# Nanobody mutations against a DUF1697 domain-containing protein from Subtercola

Target: MPQHVYVGLVRGINVGTANQVGMNDFRGVFETLGYTEVKTLLRSGNVVFSAAHPLTAADVAAIEKRFTQVAEFSAHFVILSGADFLEITDENPLLAVATDPSRLVVAYLPATSDARAALTSTSLTIPDPDSVSPDVLAVGPRAVYVWCPNGISKSTVPPSFWRQLGPAYTARNVNTAAKLAALVRARL

Starting nanobody, numbered sequentially along the chain: QVQLVESGGGLVQAGGSLRLSCVVSGSNLEKLSMGWYRQAPGKQRELVAAILSSGDTNYVDSVKGRFTISKDNAKKTVYLQMNSLKPEDTADYFCNLLGLRRSGGAVWGQGTQVTVSS

Here is the predicted structure of the unmutated complex.
């Protein structure tokens, strides 16, 4: 039976004192739902796992429901097939220009037609490049990429841009994305 | 809206040099991060060189050491100095902002053709 490799990302956990969840509990969300080869990375909500069948929207909802039961707070997950995750990560148009991978960010969106349509919509308001300088913003068909030369916490990309992407996008720097990609590649 | 006019392309023998120019209007070039891109027939447009608003430059491996990107804020112009040209450098060359537009986005100039003969 072929296994299907997935990457799961959630934002806003274990930052400061709020929304704490232990990594054993986080891993358990996936294991109790029957997923296998579950590996978490860091404490920021990254997981690689295997499924016996391709995941559906209902499967993502079940993951989120189980997470809420375990963590006692809600979060949206970005769940991507391993192949999609690698393509999005490898397609980063700013890799050639960024000298510090900890300051180059990929914002992943859910693998839904609505999320993908948000990035291609003519109604998406993209900030003027002057207004986000020195940051560099690249909007791809499946993700958003930002070079933040002053660090992610000092990004000049306005919150109004991010609100257009909905509540579920999740950002990681390229160091973390590369580590996840290595875990995915080892399983393909 | 940022407007871009490329020039300086032409026919050159392998080993030769060309300097491309890109006049940038409609925005403050000093604050912009800019790239030179190229597109060979039947291939996708690819970034070749970048100059960030900080002045830092970056190059793809295939042109590193041969191409130099620079800018003159007073002349509102971005340059690509291309030395030691090879036939595989033959392409249409375009300048644009780094990163803001999806492939096929609306803010491309006409480009300038570079043909390198062996």
């Amino acid at each position: 039976m072929p296994q299907h490799v997935y990457v799961g990302l959630v934002r806003g956990i274990n930052v400061g004192t709020a929304n704490q969840v232990g990594m054993n509990d986080f891993r358990g969300v996936f294991e109790t739902l029957g997923y296998t080869e579950v590996k978490t990375l860091l404490r920021s909500g990254n997981v690689v796992f295997s499924a016996a069948h391709p995941l559906t929207a209902a499967d993502v909802a079940a993951i989120e429901k189980r997470f809420t039961q375990v963590a006692e707070f809600s979060a949206h997950f970005v769940i991507l097939s391993g192949a999609d995750f690698l393509e999005i990560t490898d397609e980063n148009p700013l890799l050639a220009v960024a000298t510090d991978p900890s300051r180059l960010v990929v914002a992943y969106l859910p693998a839904t037609s609505d999320a993908r349509a948000a990035l291609t919509s003519t109604s998406l308001t993209i900030p003027d490049p002057d207004s986000v300088s020195p940051d560099v913003l690249a909007v791809g068909p499946r993700a958003v990429y930002v070079w933040c030369p002053n660090g992610i916490s000092k990004s000049t990309v306005p919150p109004s841009f991010w609100r257009q992407l909905g509540p579920a996008y999740t950002a990681r720097n390229v160091n973390t994305a590369a580590k996840l990609a290595a875990l995915v590649r080892a399983r393909l | 809206q940022v407007q871009l006019v490329e020039s300086g392309g032409g026919l050159v023998q392998a080993g030769g040099s060309l300097r491309l120019s890109c006049v940038v209007s409609g925005s403050n070039l000093e604050k912009l991060s800019m790239g030179w891109y190229r597109q060979a027939p039947g291939k996708q447009r690819e970034l070749v060189a970048a100059i960030l608003s900080s002045g830092d430059t970056n190059y793809v491996d295939s042109v590193k050491g041969r191409f130099t990107i620079s800018k003159d804020n007073a002349k509102k112009t971005v340059y690509l100095q291309m030395n030691s040209l090879k036939p595989e450098d033959t392409a249409d060359y375009f300048c644009n902002l780094l990163g803001l537009r999806r492939s096929g986005g609306a803010v491309w100039g006409q480009g300038t053709q570079v043909t390198v003969s062996s």

All structures and changes in binding here come from computation, not measurement.

## What does N28→T + L32→F + L52→I do?

The variant is predicted to bind far worse and cannot be placed reliably on the target. In the parent, CDR1's N28 grazes target D130, L32 rests against target P129 and D130, and CDR2's L52 meets target V97. Added bulk or altered branching may spoil these fits.

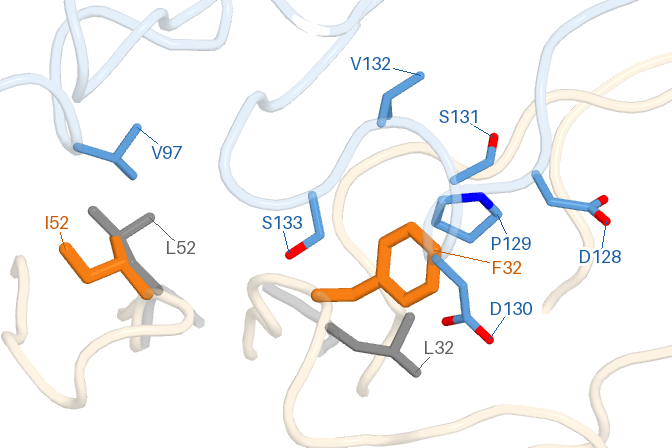
L52→I and L32→F, overlaid on the parent's pose near target V97, P129 and D130, with old side chains gray, new ones orange and target residues blue. Dashes in these pictures mark polar contacts in a single prediction; the text counts only contacts that most of the models share.

## How does N28→V + L52→G fare?

Predicted binding is much weaker, again without a dependable pose. Glycine removes the side chain that covers target V97, a plausible cost, though the valine replacing N28 near target D130 could also contribute.

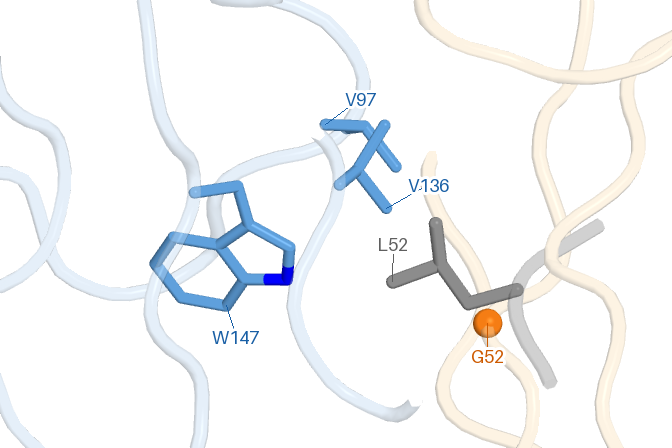
L52→G with target V97, V136 and W147.

## What happens with K31→A + L52→I?

The pair is predicted to destabilize the complex greatly, leaving its arrangement uncertain. CDR1's K31 hydrogen-bonds to target S133 through its backbone, which alanine could also do. Suspicion falls on losing the leucine beside target V97, but position 52 never changes alone.

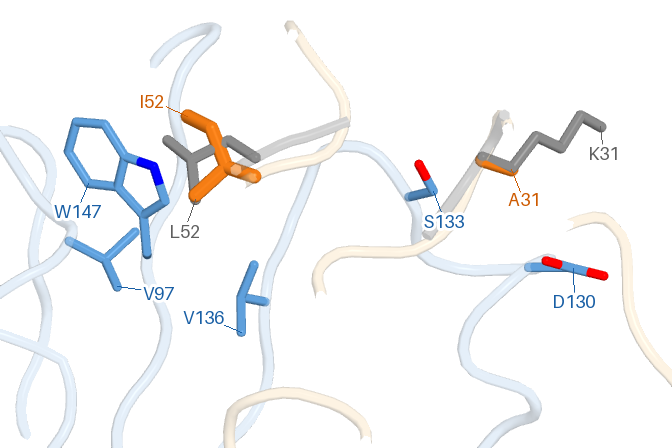
K31→A and L52→I with target V97, D130 and S133.

## What comes of L100→G + G104→K?

This design is predicted to bind far more tightly and becomes the parent. CDR3's L100 only skims target I126, P129 and L137, whereas G100 forms backbone-to-backbone hydrogen bonds with target L137 and V139. Binder R101 now hydrogen-bonds to the target backbone at L119 and S121 and lies against I126.

Removing the side chain probably lets CDR3 come close enough to pair with the target's strand. Position 104 makes no lasting contact either way, although its contribution is not tested separately.

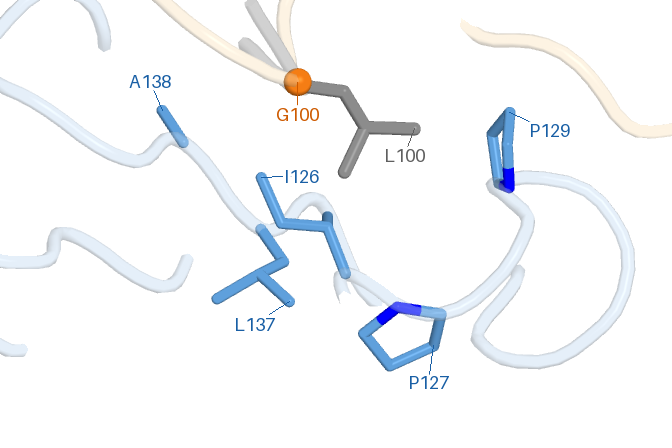
L100→G with target I126, P129 and L137.

## What follows from L98→I + G100→W + S103→I?

The variant is predicted to bind far worse, with no trustworthy pose. In the parent's CDR3, L98 touches target V97 and S103 touches target P141. Tryptophan at 100 is the likeliest obstacle, since it puts a large ring where the backbones pair.

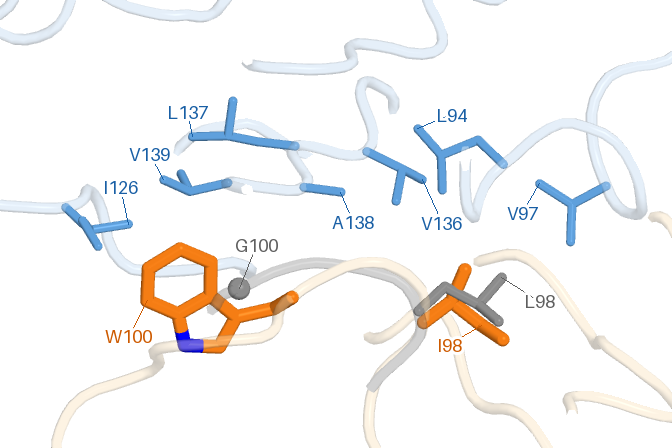
G100→W and L98→I with target V97, L137 and V139.

## How does R102→Y + G105→D affect binding?

It is predicted to weaken binding. CDR3's R102 lies against target A138 and V139; tyrosine covers P93 and A138 instead and keeps the backbone bond to V139. Position 105 stays clear of the target, while binder L97 loses touch with target P129, a possible cost.

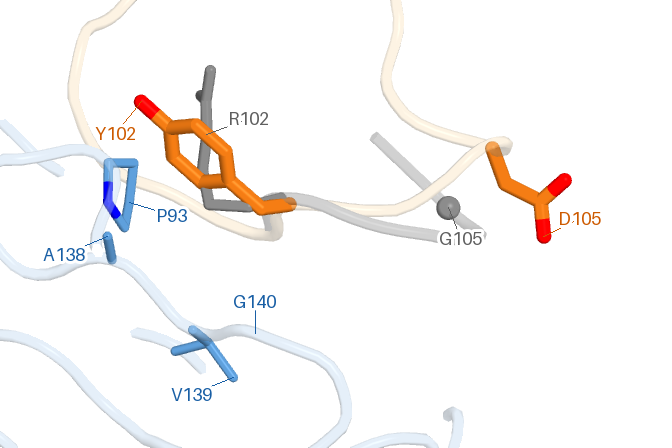
R102→Y and G105→D with target P93, A138 and V139.

## What does S27→K + G100→I change?

Predicted binding becomes far weaker. CDR1's S27 only brushes target D130, and lysine gains a salt bridge to target D128. However, I100 loses the backbone bonds to target L137 and V139, and binder L52 leaves target V97. The new charge pair apparently cannot replace the strand pairing.

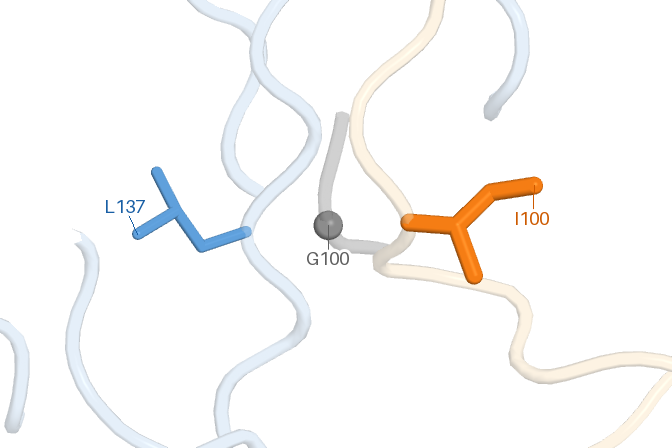
G100→I beside target L137.

## Where does S33→K + G99→D + S103→Y lead?

The complex is predicted to be much less stable, and its geometry is unresolved. In the parent, CDR1's S33 and CDR3's G99 lightly touch the target's nonpolar strand around V136, while binder S103 meets target P141. Burying charges against that strand could be costly.

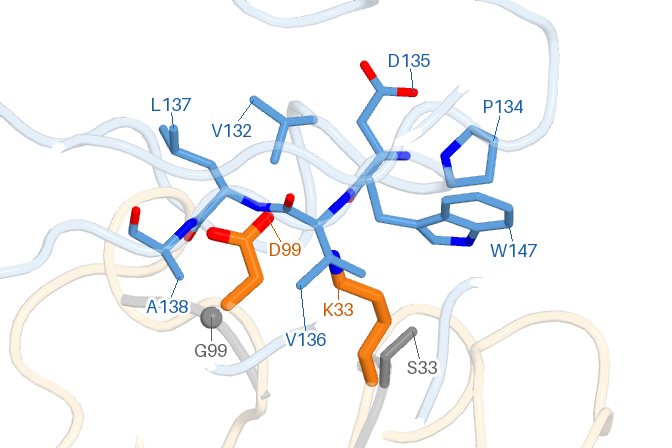
G99→D and S33→K, overlaid on the parent's pose near target V136, L137 and A138.

## What is the effect of R101→N + R102→F?

The pair is predicted to bind worse. N101 still touches target I126 but lacks arginine's hydrogen bonds to the target backbone at L119 and S121, probably because it is too short. F102 covers target P93 and A138 and keeps the backbone bond to V139. Binder S103 gains bonds to target L119 and V139, seemingly without making up the loss.

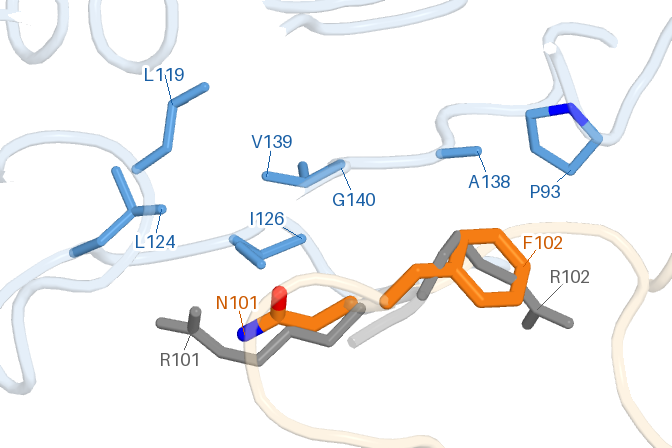
R102→F and R101→N with target P93, L119, I126 and A138.

## What happens with S33→G + R101→H?

The design is predicted to bind far more weakly, and no convincing pose emerges. Binder S33 has little contact with target V136 to lose. Histidine, though, lacks the reach that lets R101 bond to target L119 and S121, making it the stronger suspect.

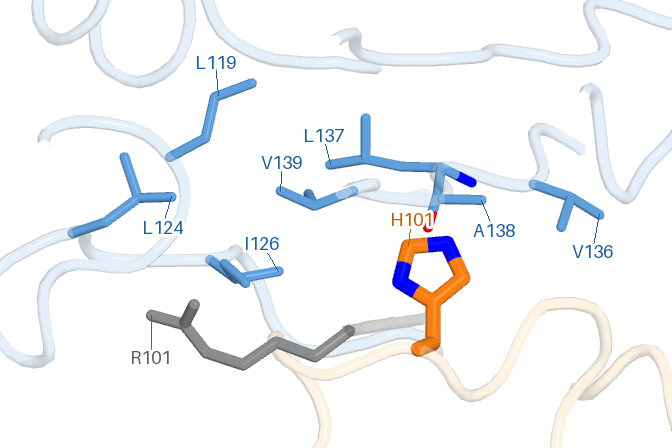
R101→H, overlaid on the parent's pose near target L119, L124 and I126.

## How does L97→I + G100→Y + R101→K fare?

Together they are predicted to destabilize the complex severely. Binder I97 retains leucine's contact with target P129, but Y100 and K101 lose all stable contact, and binder R102 and S103 leave target A138 and P141. Binder N58 gains a bond to the backbone of target V97, yet much of CDR3 appears dislodged, perhaps by the ring at 100.

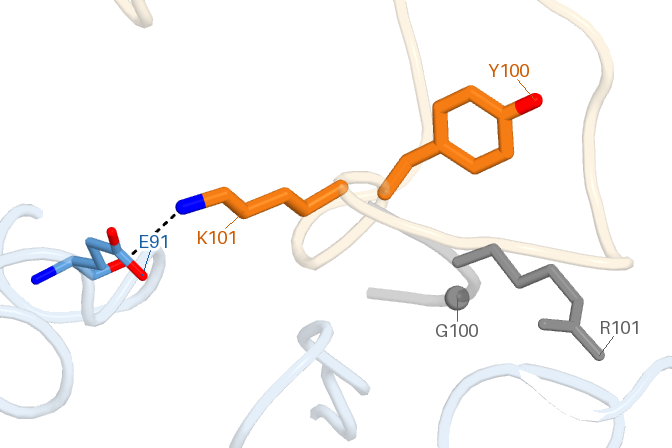
R101→K and G100→Y near target E91, with the parent overlaid on the variant's pose.

## What does R102→Y + G105→D + A106→R do?

This combination is predicted to bind better and is carried forward as the parent. Y102 again trades side-chain contact with target V139 for P93 while keeping A138 and the backbone bond. Binder L97 and S103 lose their contacts with target P129 and P141.

Only A106→R separates this design from the earlier R102→Y + G105→D, so it makes the difference in this background. Neither 105 nor 106 holds on to the target, and the contacts do not explain the gain.

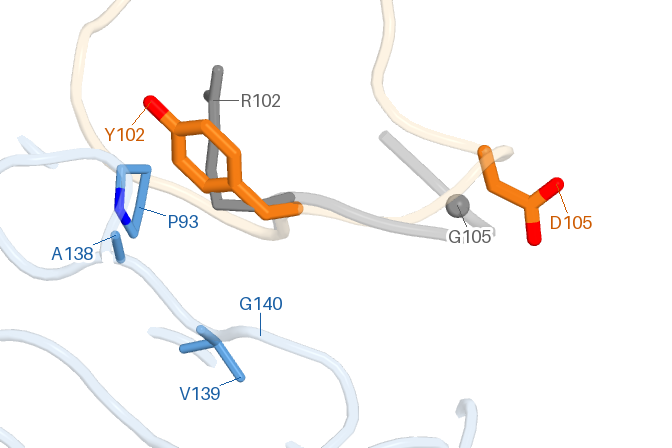
R102→Y and G105→D with target P93, A138, V139 and G140.

## What comes of S33→V + L52→N + R101→W?

The variant is predicted to bind worse. V33 sits more firmly on target V136, and W101 covers target L124, I126 and V139, but arginine's hydrogen bonds are gone. N52 gives up leucine's contacts with target V97 and W147. Binder N58 shifts from target V97 to A96, and binder N28 gains a backbone bond to target D130. The additions seem not to repay the losses at 52 and 101.

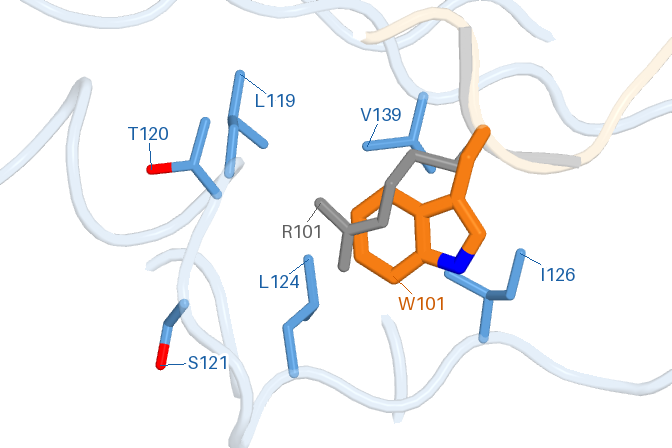
R101→W with target L119, S121, L124 and I126.

## How does L32→R + Y102→F affect binding?

Predicted binding is far worse. R32 stays against target P129 and adds salt bridges to D128 and D130, while F102 keeps tyrosine's contacts. Binder L47 and N58 gain contacts at target A96 and V97, but binder K31 loses its backbone bond to target S133. Arginine may displace CDR1, though the contacts hardly explain so large a drop.

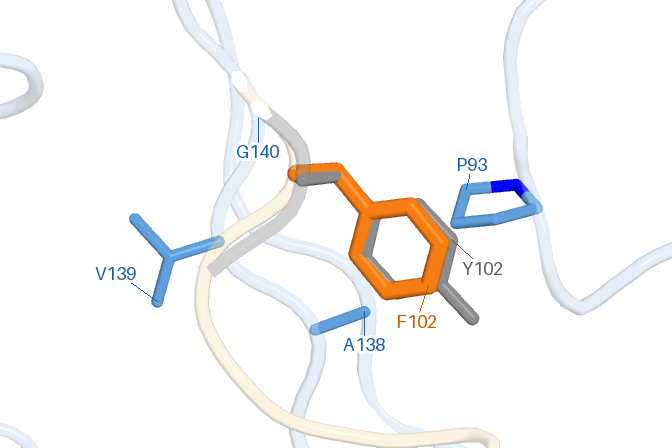
Y102→F with target P93, A138 and V139.

## What follows from S33→D + Y102→P?

The pair is predicted to destabilize the complex sharply, and the pose becomes unreliable. Proline lacks a backbone NH and restricts the loop, so it may disrupt Y102's pairing with target V139. Aspartate at binder position 33 also brings a charge near the target's nonpolar V136.

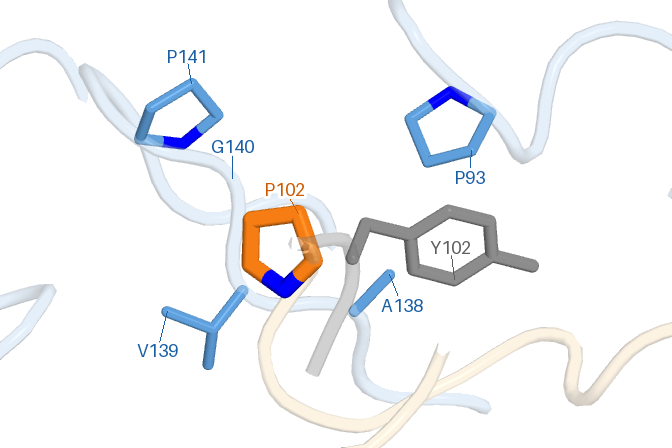
Y102→P with target P93, A138 and V139.

## What does G100→R + R101→N change?

The design is predicted to bind much more weakly. R100 merely grazes target A138 and V139, losing glycine's backbone bonds, and N101 keeps none of arginine's contacts. Binder Y102 also loses target A138 and its bond to V139. As with the other large residues at 100, the side chain probably keeps the backbones apart.

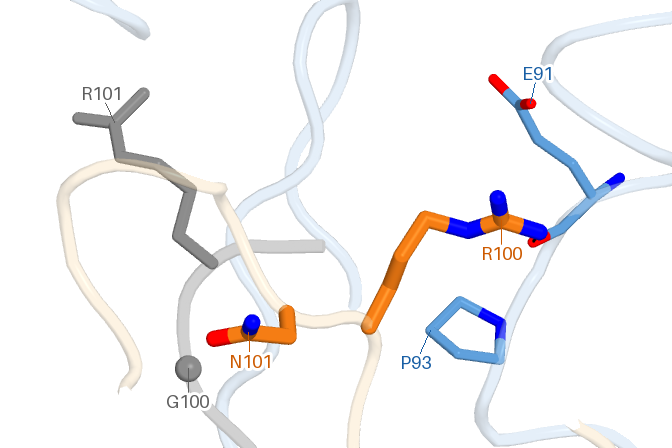
R101→N and G100→R near target E91 and P93, with the parent overlaid on the variant's pose.

## Where does L32→H + S53→M lead?

It is predicted to bind worse. H32 keeps target P129 but loses D130, while CDR2's M53 reaches across target P129, D130 and S133, well beyond serine's faint contact. Binder L47, N58 and V60 gain contacts at target A96 and V97. As in the L32→R round, binder K31's bond to target S133 disappears, which may outweigh those gains.

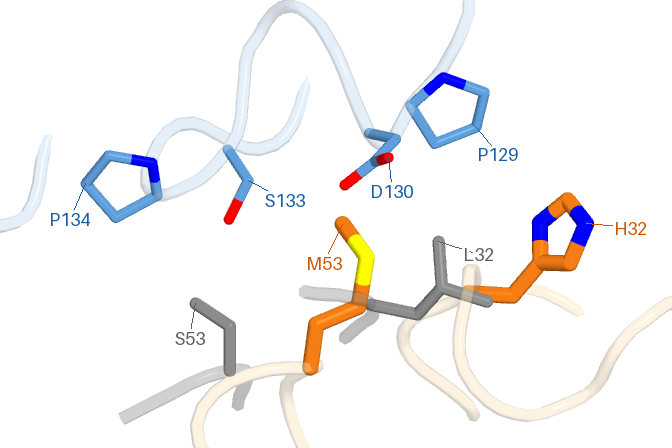
S53→M and L32→H with target P129, D130 and S133.

## What is the effect of G99→Y + S103→G?

The pair is predicted to stabilize the complex and is kept. G99 only skims target V136 and L137. Tyrosine nestles among target I126, P127, D128, P129, V132, V136 and L137, and hydrogen-bonds to the backbone of P127. Its ring suits this largely nonpolar pocket and probably supplies the gain, though it is not tested alone. Position 103 makes no persistent contact before or after.

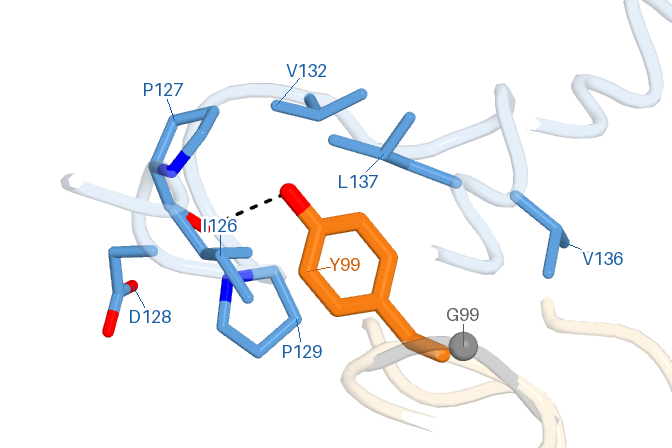
G99→Y with target I126, P127, P129, V132 and L137.

## Which design comes out ahead?

The last design is best overall and is predicted to bind far better than the start, with a confidently modelled interface. It carries G99→Y + L100→G + R102→Y + S103→G + G104→K + G105→D + A106→R, all in CDR3.

Final nanobody: QVQLVESGGGLVQAGGSLRLSCVVSGSNLEKLSMGWYRQAPGKQRELVAAILSSGDTNYVDSVKGRFTISKDNAKKTVYLQMNSLKPEDTADYFCNLLYGRYGKDRVWGQGTQVTVSS

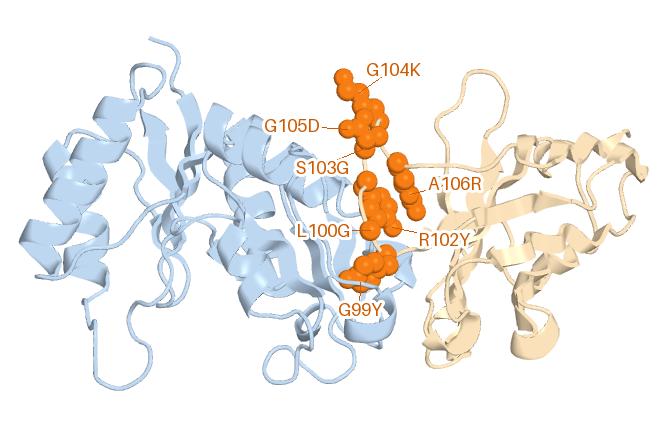
The final complex, with the target pale blue, the binder pale orange and side chains that differ from the start as orange spheres.

## What does this target want from a binder?

The predictions favor a CDR3 that pairs its backbone with the target strand at L137 and V139, using glycine at binder position 100. Beside it, they favor tyrosine at 99 in the pocket around target P127 and P129, and arginine at 101 to reach the target backbone at L119 and S121. Tyrosine at 102 covers target P93 and A138, but improves predicted binding only in the combination that includes R106.

Around this core, the favored design keeps binder L52 and L98 on target V97, and L32 on target P129. Binder S27 hydrogen-bonds to target D130, while S53 and the backbone of K31 bond to target S133.

The predictions argue against bulk at 100, proline at 102, replacing L32, L52 or R101, and placing charges near target V136. Extra salt bridges to target D128 or D130 do not rescue designs that lose backbone bonds. Because the mutations come in groups, these single-position preferences remain inferences.